Side-chain swaps in a nanobody against MoaD

The starting design is a 119-residue nanobody modelled against MoaD, a molybdopterin biosynthesis protein from the Azotobacter group.

Target: MPTLFVPAPFRKSVEDLSRLEVGAGSVSALLREVDTRYPGFNAQLHGPDGSVKKYIRIFVNGKDIKALDGMETALDTRDEVFIVSAMAGG

Starting design: EVQLLESGGGLVQPGGSLRLSCAASGRSISSYLMAWFRQAPGKERELVSEIRTDGSTDYADSVKGRFTISRDNSKNTLYLQMNSLKPEDTAVYYCNALRVRPGSPHQYWGQGTLVTVSS

All structures and binding outcomes here are computed, with none measured. Numbering is sequential along each chain, with no antibody scheme applied.

The nanobody sits against the target's strands and neighbouring loops. Its CDR3 lies over target F59, F82 and V84, its framework meets target K54, Y55 and A86, and its E50 pairs with target R57. Each mutant carries one swap in the nanobody and is compared with the template, the best design so far.

1. Q: After swapping L to S at position 33, does predicted binding go down? A: No, it stays about level. L33 in CDR1 rests on target F59, while the small, polar serine makes no lasting contact. Leucine's contribution therefore seems modest, and the template is unchanged.

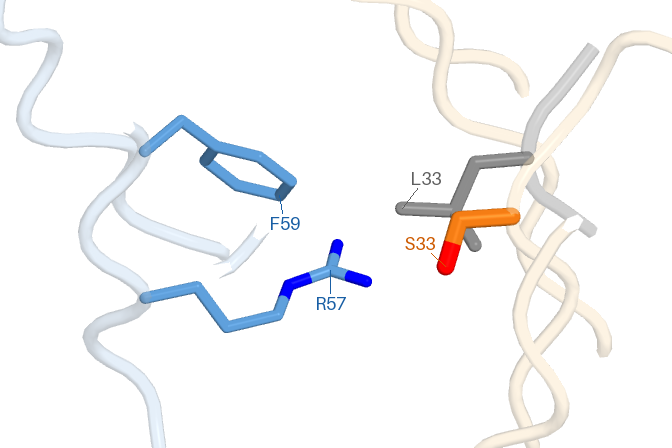
L to S at position 33 near target R57 and F59, with the old side chain gray, the new one orange and target residues blue. Each close-up shows one of several predicted models, with close polar atoms joined by dashes; some don't hold up in repeat predictions, and the text doesn't count them.

2. Q: Which bin suits D to G at position 58: stronger, weaker or unchanged? A: Much weaker, by prediction. D58 in CDR2 only grazes target K66, yet the mutant has no reliable docked position. So faint a contact hardly explains this, though glycine may loosen the backbone or remove a useful charge.

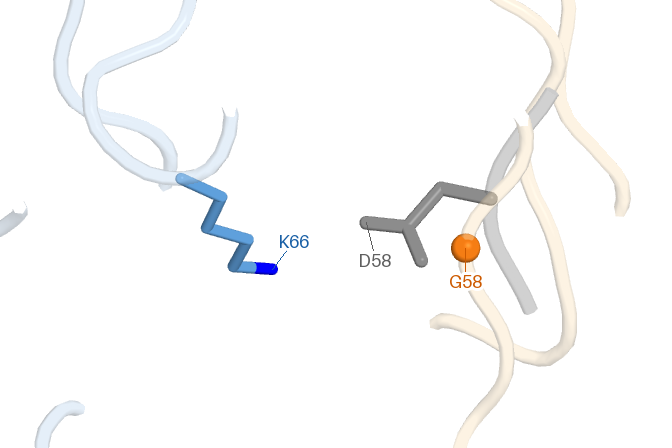
D to G at position 58, with target K66.

3. Q: Would V to N at position 100 bind more tightly or more loosely than the template? A: Far more loosely, the model predicts. V100 in CDR3 nestles against target F59, G62 and F82, and with asparagine the binder cannot be placed with confidence. A polar amide probably suits this greasy patch poorly.

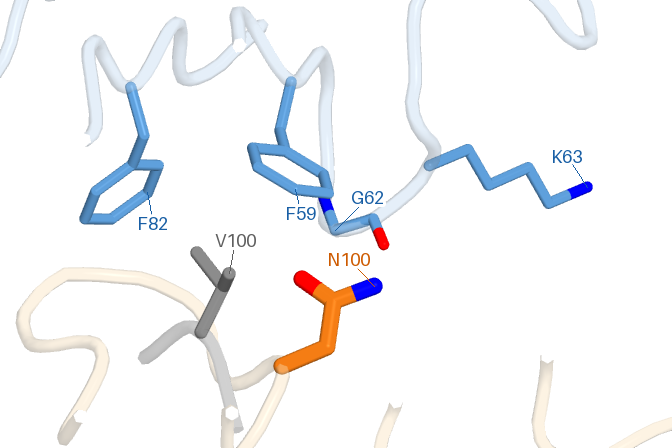
V to N at position 100, laid onto the template's pose, with target F59, G62, K63 and F82.

4. Q: Does binding fall with Q to R at position 107? A: Yes, predicted binding falls steeply. Q107 in CDR3 hydrogen-bonds to the backbone of target S85, whereas arginine leaves the pose uncertain. Its positive charge may be unwelcome near target R57.

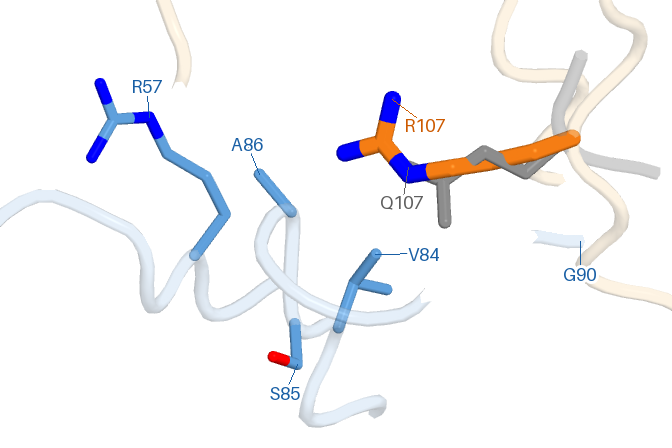
Q to R at position 107, with target R57, V84, S85, A86 and G90.

5. Q: Is Q to E at position 107 stronger, weaker or unchanged? A: Much weaker in the model, again without a dependable pose. Glutamate keeps glutamine's shape but cannot donate a hydrogen bond, which may cost this template its link to the backbone of target S85.

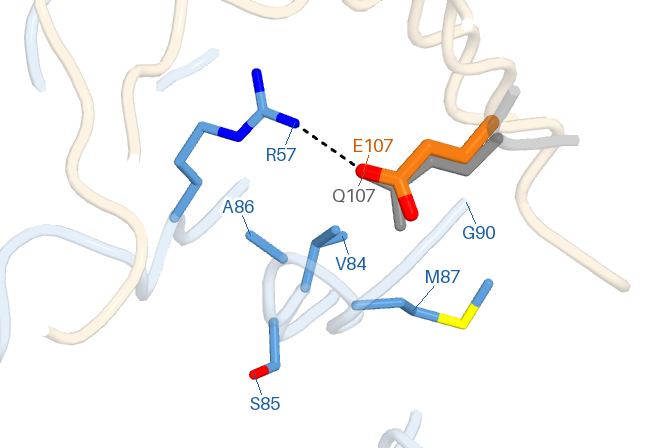
Q to E at position 107, with target R57, V84, S85, A86, M87 and G90.

6. Q: Does P to I at position 105 tighten or loosen the hold? A: It is predicted to tighten it greatly. P105 in CDR3 leans on target F82, and isoleucine reaches both F82 and V84. Binder G103 also gains a backbone hydrogen bond to target E80. Replacing the rigid proline may let the loop settle more snugly. This mutant becomes the template.

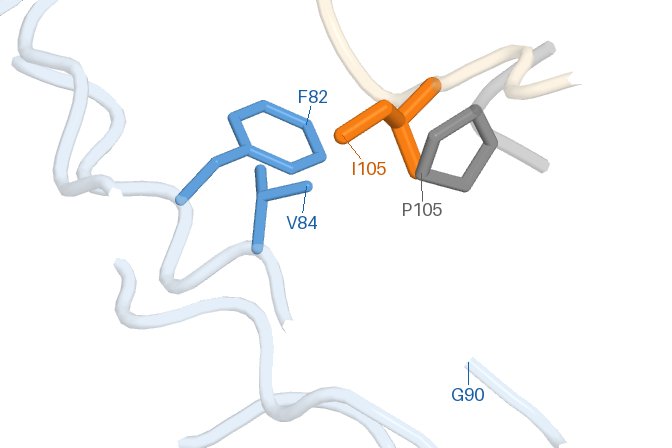
P to I at position 105, with target F82, V84 and G90.

7. Q: After L to A at position 98, does binding go down? A: Yes, predicted binding drops. L98 in CDR3 covers target F59 and V84, while alanine merely brushes target R57. The short side chain probably leaves a gap over the hydrophobic surface.

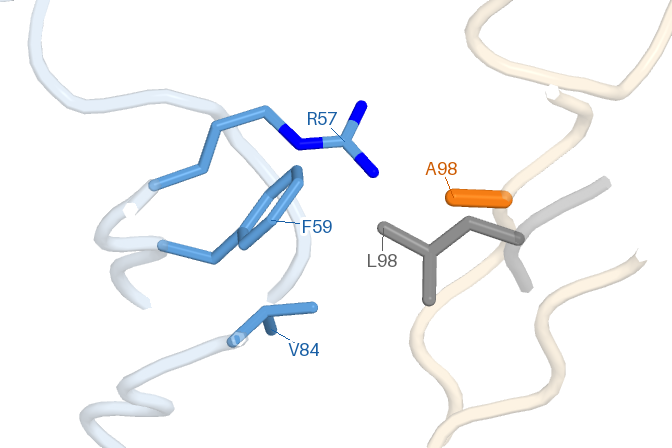
L to A at position 98, with target R57, F59 and V84.

8. Q: Where does A to L at position 35 belong: stronger, weaker or unchanged? A: Weaker, as computed. Either side chain at this CDR1 position only skims target R57, but neighbouring contacts suffer. Binder F37 loses its packing on target R57, and binder E46 and L47 lose their packing and backbone hydrogen bond, respectively, with target K54. The added bulk may displace the framework.

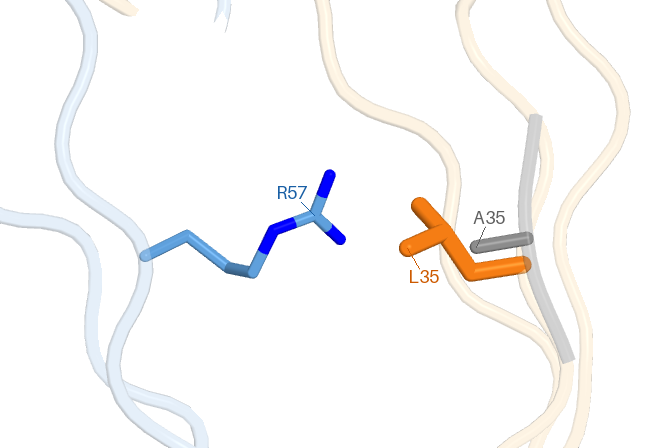
A to L at position 35, with target R57.

9. Q: On the template carrying I105, does Q to E at position 107 bind more tightly or more loosely? A: Neither; it is predicted to bind about as well. Here Q107 hydrogen-bonds to target R57 and the S85 backbone, and glutamate trades these for a salt bridge with R57. The improved loop may absorb a swap that the starting design could not. Glutamine stays.

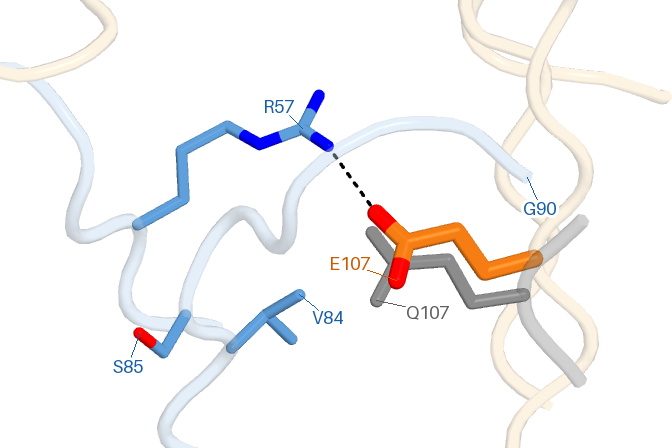
Q to E at position 107, with target R57, V84, S85 and G90.

10. Q: On that same template, does Q to R at position 107 lower binding? A: Yes, sharply, according to the model. Glutamine's bonds to target R57 and S85 give way to an unsettled pose. Arginine fares badly in both settings, consistent with crowding or repulsion beside R57.

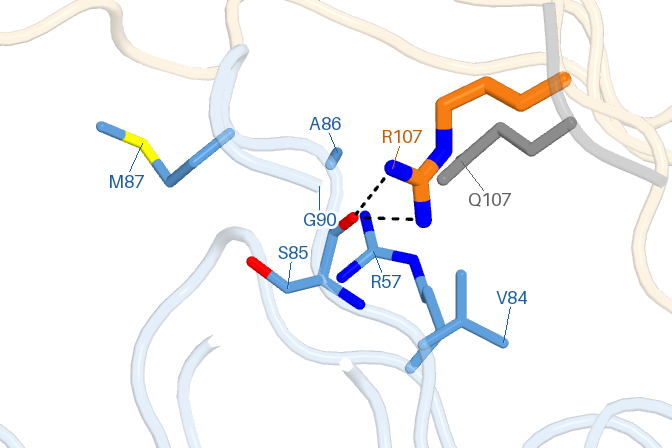
Q to R at position 107, with target R57, V84, S85, A86, M87 and G90.

11. Q: Which bin takes L to E at position 98: stronger, weaker or unchanged? A: Much weaker, by prediction, with no trustworthy placement. Leucine's spot against target F59 and V84 would partly bury a charge, a cost that nearby target R57 apparently cannot repay.

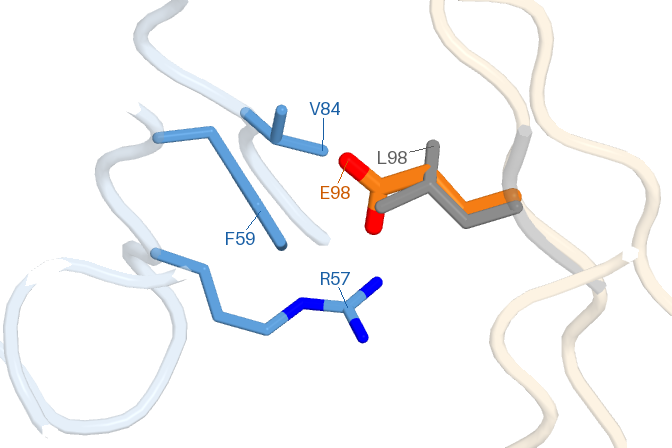
L to E at position 98, laid onto the template's pose, with target R57, F59 and V84.

12. Q: Would I to V at position 105 hold more tightly or more loosely? A: Neither; the computed hold is similar. Valine still sits on target F82 but falls short of V84. This suggests that the gain over proline owes more to loop shape or F82 packing than to reaching V84. Isoleucine is kept.

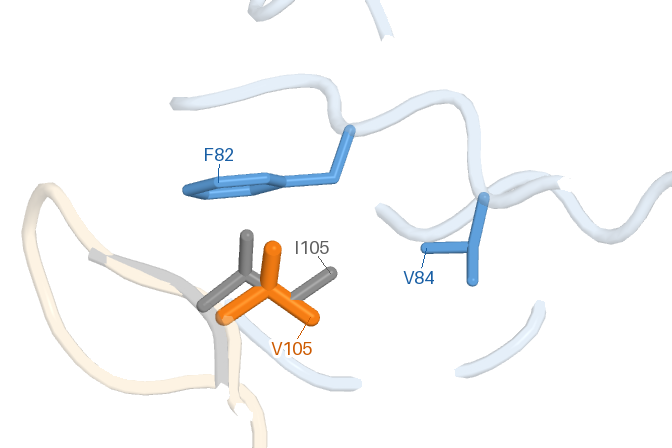
I to V at position 105, with target F82 and V84.

13. Q: Does binding decline after L to Y at position 98? A: Yes, a large decline is predicted. Tyrosine keeps contact with target F59 but leaves V84, instead pressing on and hydrogen-bonding to target R57. Binder Q107 loses its own bond to R57. Together with alanine and glutamate, this suggests a site suited to a medium-sized, nonpolar side chain.

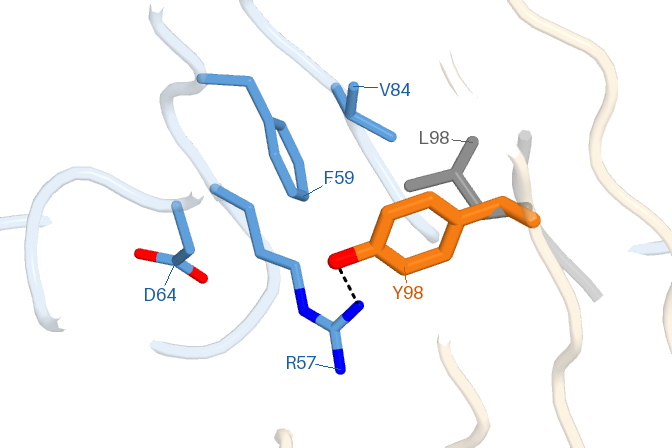
L to Y at position 98, with target R57, F59, D64 and V84.

14. Q: Is S to N at position 104 stronger, weaker or unchanged? A: About unchanged in the model. Both polar side chains at this CDR3 position lie at the fringe of target F82, so little seems to be at stake. Serine remains.

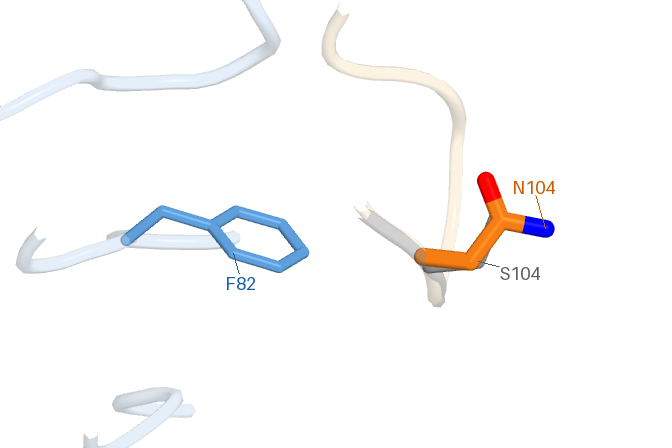
S to N at position 104, with target F82.

15. Q: Does R to D at position 52 bind more tightly or more loosely than the template? A: More tightly, the model predicts. R52 in CDR2 scarcely reaches target A67, whereas aspartate forms a salt bridge with target K63. Binder L47 also comes to rest on target R57, and binder D58 on target K66. A negative charge likely suits this lysine-bearing edge better than a positive one. The swap joins I105 in the template.

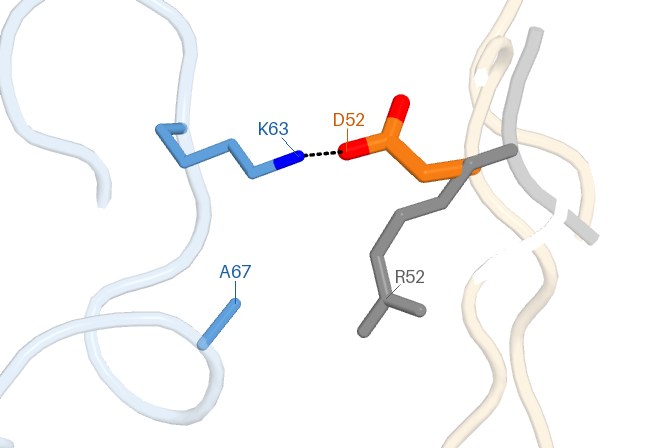
R to D at position 52, with target K63 and A67.

16. Q: After L to I at position 33, does binding go down? A: No, predicted binding goes up. Both side chains lie against target F59, and binder Q107 picks up a hydrogen bond to the target S85 backbone that the current template lacks. Since serine was tolerated earlier, the gain may reflect a subtle change in seating, which the F59 contact alone does not explain. This swap is kept.

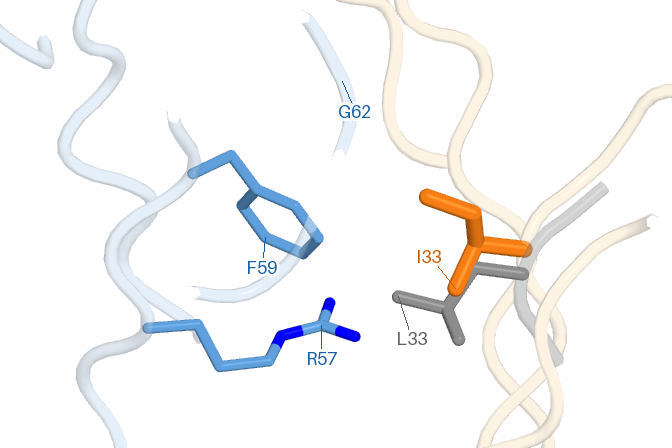
L to I at position 33, with target R57, F59 and G62.

The best design carries I33, D52 and I105. It is predicted to bind far better than the start, with a confidently modelled interface.

Final design: EVQLLESGGGLVQPGGSLRLSCAASGRSISSYIMAWFRQAPGKERELVSEIDTDGSTDYADSVKGRFTISRDNSKNTLYLQMNSLKPEDTAVYYCNALRVRPGSIHQYWGQGTLVTVSS

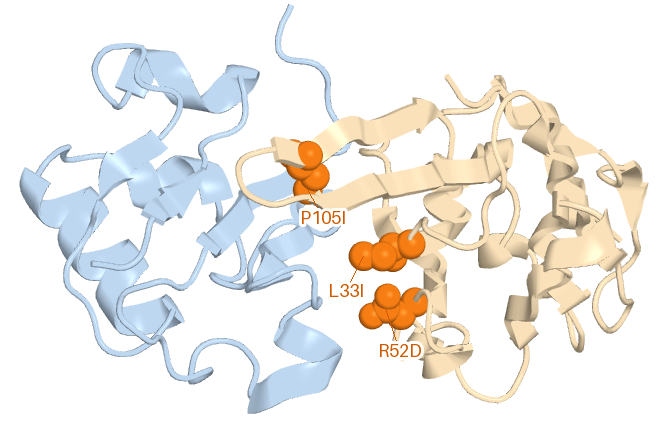
The final complex, with the target pale blue, the binder pale orange and side chains that differ from the start as orange spheres.

Against this target, the predictions favor nonpolar side chains of moderate size over F59, F82 and V84. In the binder, that means leucine at 98, valine at 100, isoleucine or valine at 105, and isoleucine at 33.

Around that patch, they favor polar and acidic partners. Target R57 is met by binder E50, N96 and Q107, target K63 by binder D52 and D54, and target K54 by binder E46. Binder F37 and W109 rest on target A86, although these framework contacts were not varied.

The predictions argue against shrinking, charging or enlarging binder position 98, and against asparagine at 100, proline at 105, glycine at 58, added bulk at 35, and arginine at 52 or 107. Glutamate at 107 is tolerated only once the loop carries I105, so each swap is best judged on the design that will hold it.